Editing a nanobody against a YCII-related domain-containing protein

The target, a YCII-related domain-containing protein from the Terrabacteria group: MDLESFELVLLRRPADAPDYPDEELERIQSEHLAYHDRLRKSGEVATNGPVVGQPDPSLRGLTFYRTGSVERSRQLAEADPAVLAGRLAVDIMTWYCPPGTMSLPGTAVTLP

The starting binder, a nanobody: EVQLVESGGGLVQAGGSLRLSCVASGIILEGNIVAWYRQPPGNERDWVATIWHDLTYYADSVKGRFTVSRDNAKNTLYLQMNSLEPEDTATYYCWDERRDIWGQGTLVTVSS

Co-folded model of the target and the binder:
């Protein structure tokens, strides 16, 4: 069976996330979006976006990395301005899908 | 001071209707992801409905019966609940994603 893998990051609001003035929250949000835009343009992120309807409201978004390394993708995810500001936290895992599912390819995987 | 205040809960017979309100102060709801959640007695909190800009989303259990809306001039989120069932009995909470704040809740009891 042929698959592709991606490094999937779940972005969560930590319980101890600091509260900032509204102007600073808007700045952090803007820098966060710009960071993901740069990673999409570099090809390190295949896609990302917020979620709605989740049972656990602490889950705020998903990011699909395609670096081929969980460690490298974790380093990139942890450099997100919203993560550095303590407004988001990273959970990372490997996600598998059929080849050609995403607009940019993941790491090719062949299962026995 | 940032605050969400729910109102409009009460006792209603099955098949009846209620309209819940959530008034925000210290924060502007327009453009935010804003949601209703509910917690049935003795159970975990469940997602009910979300509004984001003009987009609305509903849990399968309430789809077709509940309508979420927002009045930007009044900075108020609404939940119109029709065809109420005993399983809709819960404390209903308003949530703003951007500030991660909750109201105190309003109790809805649906009798058979």
């Amino acid at each position: 069976m042929d698959l592709e893998s991606f490094e999937l990051v779940l972005l969560r609001r930590p319980a101890d996330a600091p509260d900032y003035p509204d102007e600073e929250l808007e700045r952090i949000q803007s820098e966060h979006l710009a960071y993901h835009d740069r990673l999409r343009k570099s090809g390190e992120v295949a896609t990302n976006g917020p979620v709605v309807g989740q049972p656990d409201p602490s889950l705020r978004g998903l990011t699909f990395y395609r670096t081929g390394s969980v460690e490298r993708s974790r380093q990139l995810a942890e450099a997100d301005p919203a993560v550095l500001a303590g407004r988001l936290a990273v959970d990372i895992m490997t996600w598998y899908c059929p080849p050609g599912t995403m607009s940019l390819p993941g790491t090719a995987v062949t299962l026995p | 001071e940032v605050q969400l205040v729910e109102s409009g809960g009460g006792l209603v017979q099955a098949g009846g209707s209620l309209r819940l309100s959530c008034v925000a102060s210290g924060i502007i709801l327009e453009g935010n992801i804003v949601a209703w959640y509910r917690q049935p007695p003795g159970n975990e909190r469940d997602w009910v409905a979300t509004i984001w800009h003009d987009l609305t989303y509903y849990a399968d259990s309430v789809k077709g019966r509940f309508t979420v809306s927002r009045d930007n001039a009044k900075n108020t989120l609404y939940l119109q609940m029709n065809s109420l069932e005993p399983e809709d009995t819960a404390t209903y909470y308003c949530w703003d994603e951007r500030r991660d704040i909750w109201g105190q809740g309003t109790l809805v009891t649906v009798s058979s």

The target site combines a largely nonpolar stretch (Pro50, Val52, Pro57), three arginines (Arg13, Arg60, Arg87) and a helix bearing Asp22, Leu25 and Glu26. The binder starts with its CDR1 and CDR2 loops and some framework residues on the nonpolar stretch, while CDR3 reaches target Pro57, the arginines and the helix. Numbering runs sequentially along each chain, not by an antibody scheme. All structures and binding changes here are computed, not measured.

1. Q: If we swap in Asp54Gly, Tyr57Phe and Arg98Trp, does the binder hold the target any differently? A: Not really; predicted binding is about the same, so the starting design stays. In CDR3, Trp98 trades arginine's backbone hydrogen bond to target Arg87 for wider packing along the target helix, on Leu25, Glu26 and Gln29. In CDR2, either ring at 57 rests on target Val52, and position 54 makes no lasting contact.

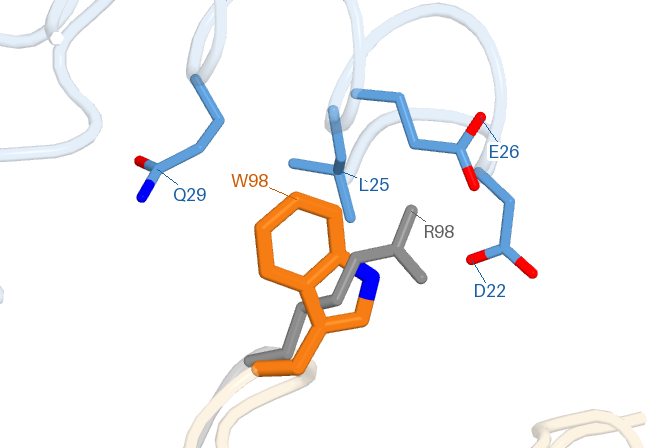
Arg98Trp beside target Leu25, Glu26 and Gln29, with the old side chain gray, the new one orange and target residues blue. Here and below, any dashes link polar atoms that lie close in one sampled model; the text follows the consensus of the predictions, so the two can differ.

2. Q: Is the candidate with Tyr57Asp, Arg98Gln and Arg99Gln better, worse or tied? A: Far worse, by prediction. It cannot be placed reliably on the target, so only the old contacts guide us. The edits remove a ring from target Val52, an arginine from target Glu26, and the charge that pairs binder Arg99 with target Asp19 and Asp22. Any of these losses could matter.

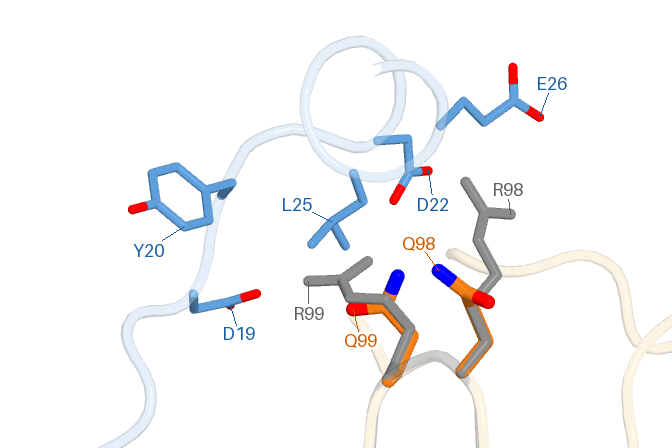
Arg99Gln and Arg98Gln laid onto the earlier design's pose, near target Asp19, Asp22 and Glu26.

3. Q: Which label fits Asn32Asp, Tyr57Phe and Arg98Trp together: beneficial, detrimental or neutral? A: Beneficial in the model, and this becomes the best design so far. Binder Trp98 keeps the backbone bond to target Arg87, hydrogen-bonds to the target's Leu25 backbone and lies against its Ile28 and Gln29. Binder Arg99 switches a salt bridge from target Asp19 to Glu26. This differs from candidate 1 only at binder positions 32 (CDR1) and 54, neither in steady contact, so the effect may be indirect.

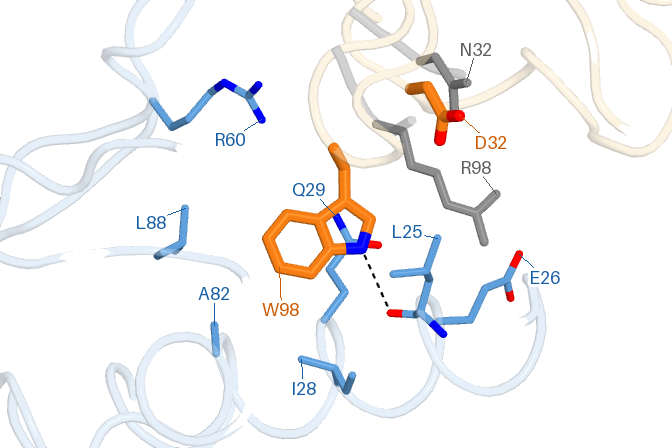
Arg98Trp and Asn32Asp, with target Leu25, Glu26, Ile28 and Gln29.

4. Q: Do Ile33Tyr, Thr50Arg and Trp95Asn reduce the binder's affinity for the target? A: Yes, predicted affinity falls sharply, and no trustworthy binding pose emerges. Beforehand, CDR1's Ile33 meets target Pro50, CDR2's Thr50 meets target Val52, and CDR3's Trp95 covers target Pro57 and Arg60. Added bulk, charge on a nonpolar surface or the missing ring could each be responsible.

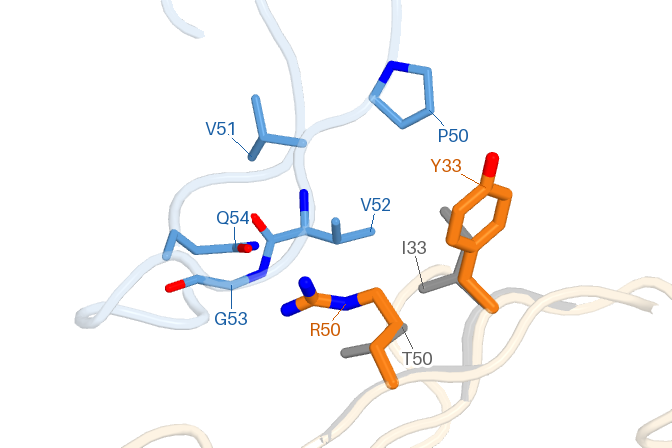
Ile33Tyr and Thr50Arg laid onto the earlier design's pose, near target Pro50 and Val52.

5. Q: With Trp95Phe alone, does the binder hold on any differently? A: Yes, it is predicted to lose much of its hold, and its placement becomes uncertain. Phenylalanine is still aromatic, so a ring alone seems insufficient. The broader face of tryptophan probably fits better across target Pro57 and Arg60.

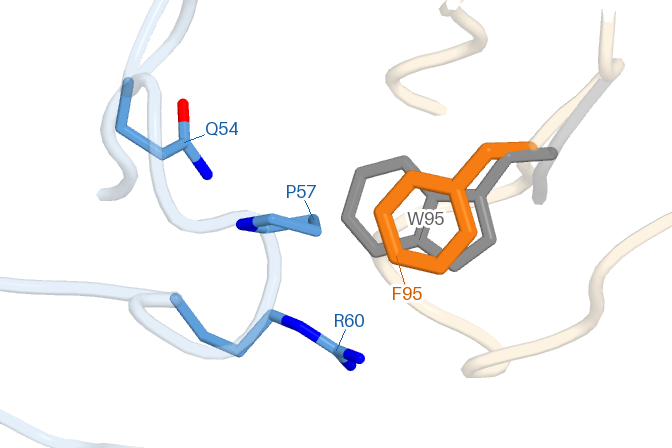
Trp95Phe, with target Gln54, Pro57 and Arg60.

6. Q: How would you tag Arg99Lys: better, worse or tie? A: Better, as computed, and the edit is carried forward. This CDR3 lysine keeps the salt bridges to target Asp22 and Glu26, adding packing against target Asp22 and Leu25 and a backbone hydrogen bond to target Arg87. Binder Trp98 also settles onto target Leu25. The slimmer cation may fit the helix better, even though binder Asp32 now sits near the like charge of target Glu26.

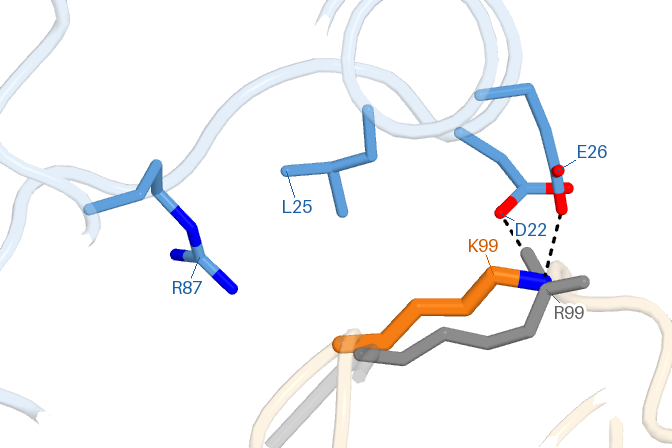
Arg99Lys, with target Asp22, Leu25, Glu26 and Arg87.

7. Q: Is Glu97Ser beneficial, detrimental or neutral? A: Detrimental to predicted binding. Glu97, in CDR3, engages target Arg60 through a salt bridge, packing and a backbone hydrogen bond. Short, uncharged serine retains only the backbone bond, which suggests that the acidic side chain itself contributes.

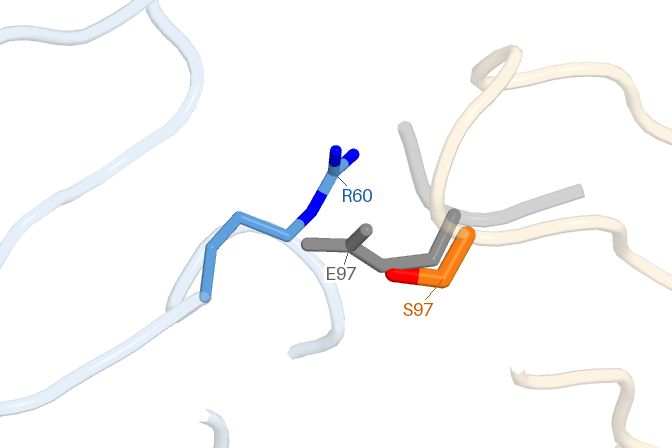
Glu97Ser beside target Arg60.

8. Q: Do Ile28Ser and Trp52Leu lower the binder's affinity? A: No, they raise its predicted affinity, and both join the best design so far. In CDR1, Ile28 only grazes target Asp22, whereas Ser28 makes a backbone hydrogen bond to it. In CDR2, the smaller Leu52 still rests on target Pro50, and framework Trp47 gains contact with target Val52. Either edit or both may supply the gain.

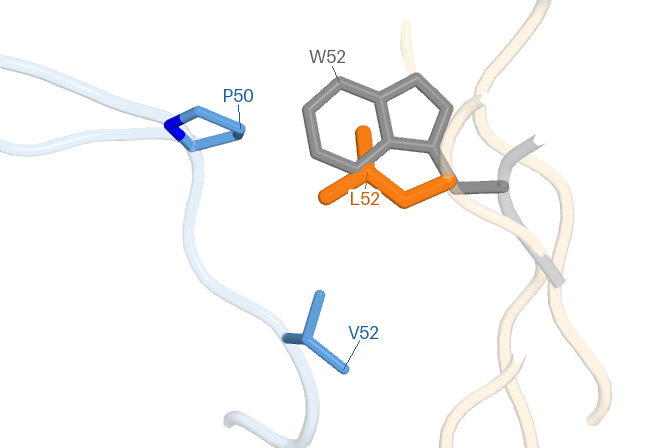
Trp52Leu, with target Pro50 and Val52.

9. Q: If we swap in Glu30Ser, does the binder's hold change? A: Not really; the modelled hold is much as before, and the edit is not kept. Neither side chain at this CDR1 position touches the target consistently, so removing the charge probably costs little.

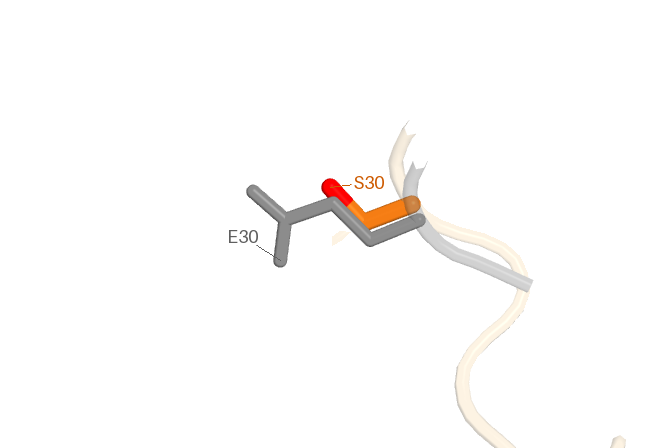
Glu30Ser, with no target residue close enough to draw.

10. Q: Better, worse or tie for Ile27Leu with Lys99His? A: Worse, in the prediction. Histidine, usually uncharged, offers a hydrogen bond to target Asp22 in place of lysine's salt bridges to target Asp22 and Glu26. In CDR1, Leu27 merely brushes target Asp22, where isoleucine packs. Binder Trp98 also loses its packing against target Ala82, Arg87 and Leu88. The two edits' effects cannot be separated.

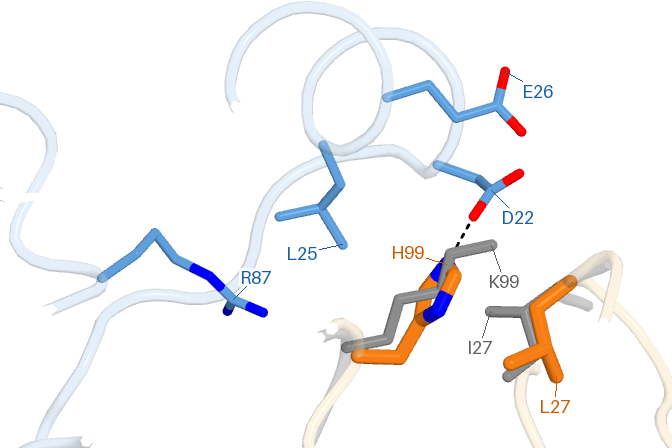
Lys99His and Ile27Leu, with target Asp22, Leu25, Glu26 and Arg87.

11. Q: Which label suits Ser28Asn: beneficial, detrimental or neutral? A: Neutral by prediction, so serine stays. Binder Asn28 gives up the backbone bond to target Asp22 and only skims that residue and target Glu26. The bond therefore looks dispensable, a reason not to credit it alone for candidate 8.

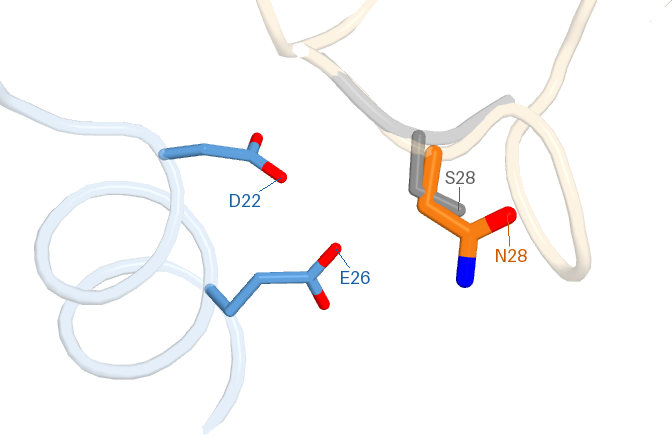
Ser28Asn, with target Asp22 and Glu26.

12. Q: Does Asp54Gly alone reduce affinity for the target? A: No, it leaves computed affinity about as it is, and aspartate stays. This CDR2 position has no stable target contact before or after the edit, which plausibly explains the tie.

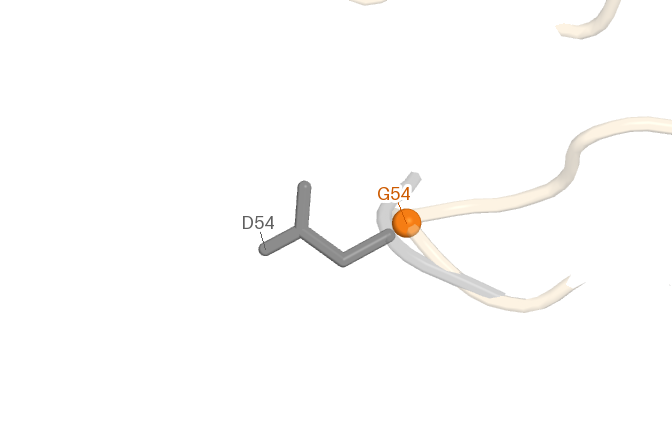
Asp54Gly, with no target residue near enough to show.

13. Q: With Ser28Ile, Glu97Asp and Trp98Arg, does the binder grip any differently? A: Yes, its predicted grip is far weaker. Binder Arg98 gains a salt bridge to target Asp22 but lacks tryptophan's packing on target Ile28, Gln29, Ala82, Arg87 and Leu88. Binder Asp97 still pairs with target Arg60 and adds target Arg13, while binder positions 27 and 28 lose their contacts with target Asp22. New charge pairs apparently fail to make up for the lost packing, though no single edit can be blamed.

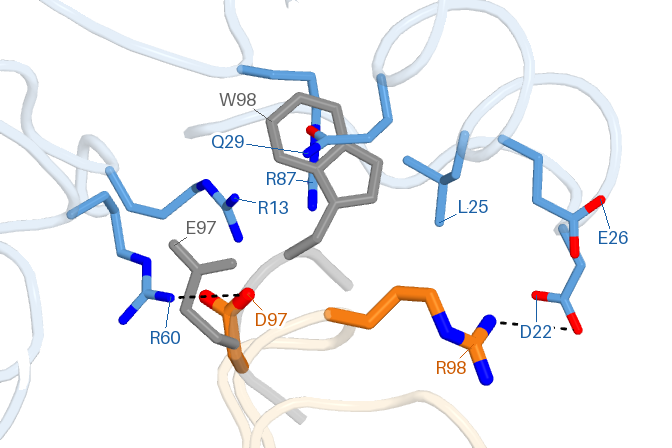
Trp98Arg and Glu97Asp, with target Arg13, Asp22, Leu25, Arg60 and Arg87.

14. Q: Would you tag Ile27Lys as better, worse or tie? A: Worse, according to the model. A positive charge in CDR1 beside target Asp22 looks attractive, but lysine only packs there, as isoleucine does, and forms no salt bridge. Meanwhile binder Trp47 loses its packing on target Val52, and binder Trp98 on target Arg87 and Leu88. Isoleucine may help seat the wider interface.

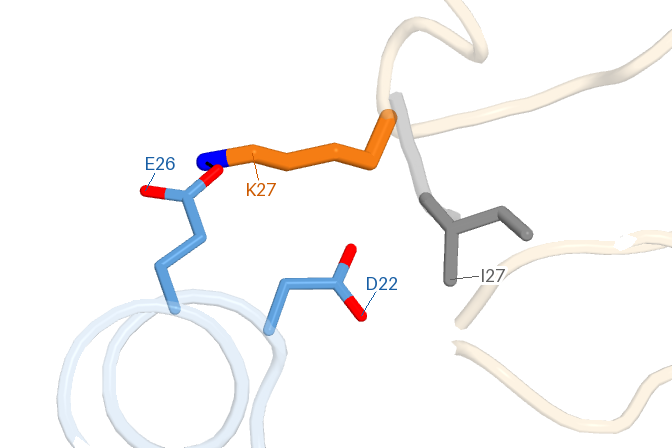
Ile27Lys, with target Asp22 and Glu26.

15. Q: Beneficial, detrimental or neutral: which describes Trp95Tyr? A: Strongly detrimental, as modelled. Tyrosine stays on target Pro57 and adds a hydrogen bond to target Arg13, but no longer lies against target Arg60. Binder Glu97 loses its backbone bond to that arginine, and binder Trp98 its packing on target Leu25 and Ala82. Together with Trp95Phe, this suggests that the large indole ring helps position CDR3.

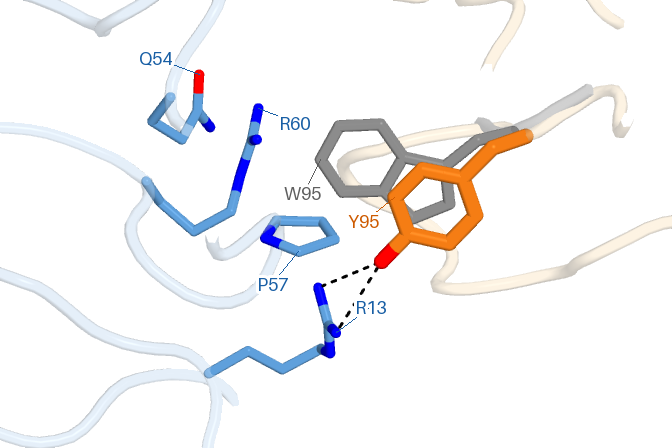
Trp95Tyr, with target Arg13, Pro57 and Arg60.

16. Q: Do Glu30Gly, Trp98Arg and Lys99Arg reduce affinity? A: Yes, the expected drop is large. Both new arginines pair with target Asp22, and binder Arg99 also reaches target Asp19, but tryptophan's broad packing and lysine's bridge to target Glu26 disappear. Binder position 30 remains out of contact. As in candidate 13, charge seems a poor substitute for close fit, although the edits are again tested together.

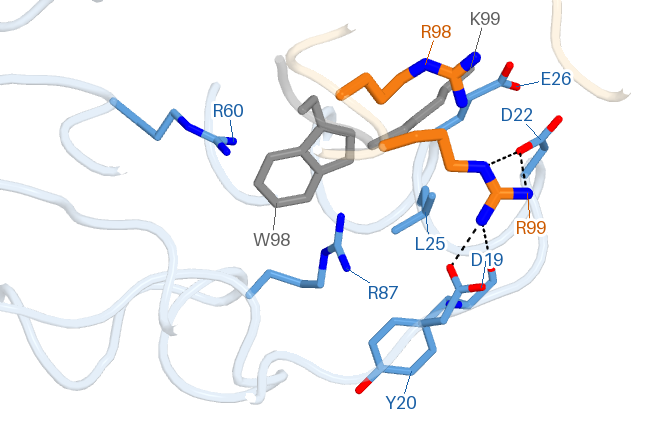
Trp98Arg and Lys99Arg, with target Asp19, Asp22, Leu25, Glu26 and Arg87.

17. Q: If we swap in Ser28Thr and Asp54Gly, is the hold any different? A: Not really; the prediction is about level, and neither edit is kept. Binder Thr28 makes the same backbone bond to target Asp22 as serine, apparently with room for its extra methyl group. Binder position 54 again has no steady partner.

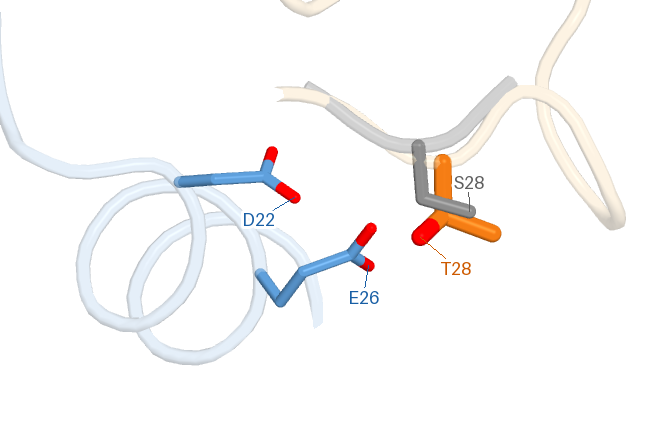
Ser28Thr, with target Asp22 and Glu26.

18. Q: Is the candidate with Gly26Asp, Ile27Val and Phe57Tyr better, worse or tied? A: Worse, as computed. Local contacts hardly change: CDR1 position 26 still grazes target Asp22, binder Val27 packs against it, and binder Tyr57 rests on target Val52. Binder Trp98 does lose packing on target Ala82, Arg87 and Leu88, but the contacts do not reveal which edit causes this, or how.

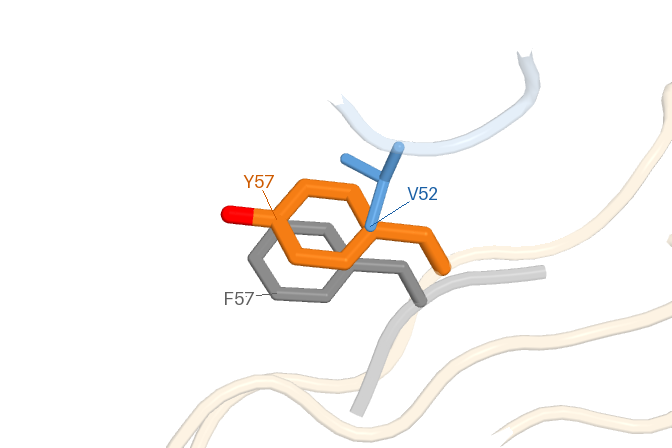
Phe57Tyr beside target Val52.

19. Q: Which label fits Leu52Val, Trp98Phe and Asp100Glu: beneficial, detrimental or neutral? A: Severely detrimental in the prediction, with no dependable pose to inspect. The edits shorten the side chain on target Pro50, shrink the ring against the target helix and remove its hydrogen-bond donor, and lengthen the CDR3 acid that pairs with target Arg13 and Arg60. Each keeps its chemical class, so size and reach probably matter at one or more of these positions.

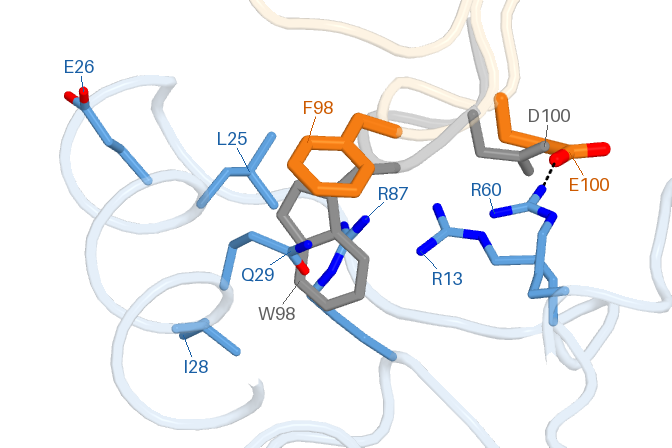
Trp98Phe and Asp100Glu, with target Arg13, Leu25, Ile28, Gln29 and Arg60.

The best design overall is candidate 8, which carries Ile28Ser, Asn32Asp, Trp52Leu, Tyr57Phe, Arg98Trp and Arg99Lys. It is predicted to bind far better than the start, though confidence in its modelled interface is only moderate.

Its sequence: EVQLVESGGGLVQAGGSLRLSCVASGISLEGDIVAWYRQPPGNERDWVATILHDLTFYADSVKGRFTVSRDNAKNTLYLQMNSLEPEDTATYYCWDEWKDIWGQGTLVTVSS

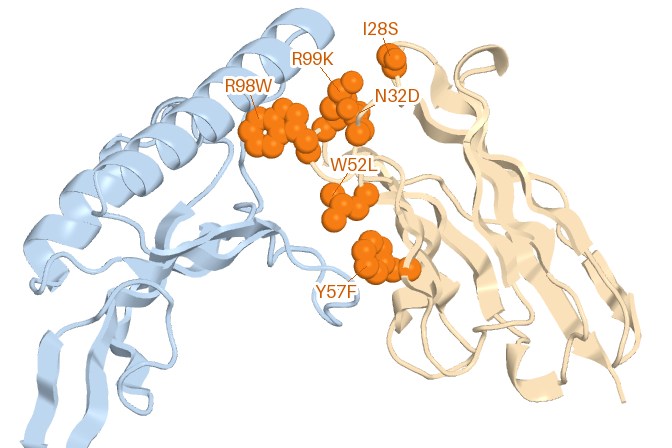
The whole final complex, with the target pale blue, the binder pale orange and side chains that differ from the start as orange spheres.

What does this target want from a binder? The predictions favor a CDR3 that combines large rings with well-placed charges. Binder Trp95 covers target Pro57 and Arg60, and binder Trp98 spans the target helix and target Ala82, Arg87 and Leu88. Lysine at binder position 99 meets target Asp22 and Glu26, and fares better than arginine. Binder Glu97 pairs with target Arg60, and binder Asp100 with target Arg13 and Arg60.

Around this core, the favored design keeps binder Ile27 against target Asp22 and lays a mostly nonpolar binder surface (Ile33, Tyr37, Trp47, Thr50, Leu52, Phe57 and Trp102) over the target stretch from Pro50 to Pro57. Binder position 28 accepts small polar side chains, and positions 30 and 54 tolerate serine and glycine respectively.

The predictions argue against smaller rings at binder position 95, serine at 97 and lysine at 27. Every candidate that replaces binder Trp98 or removes the positive charge at 99 also fares worse, though always alongside other edits. Be wary of buying a new salt bridge or hydrogen bond at the cost of either CDR3 tryptophan's packing.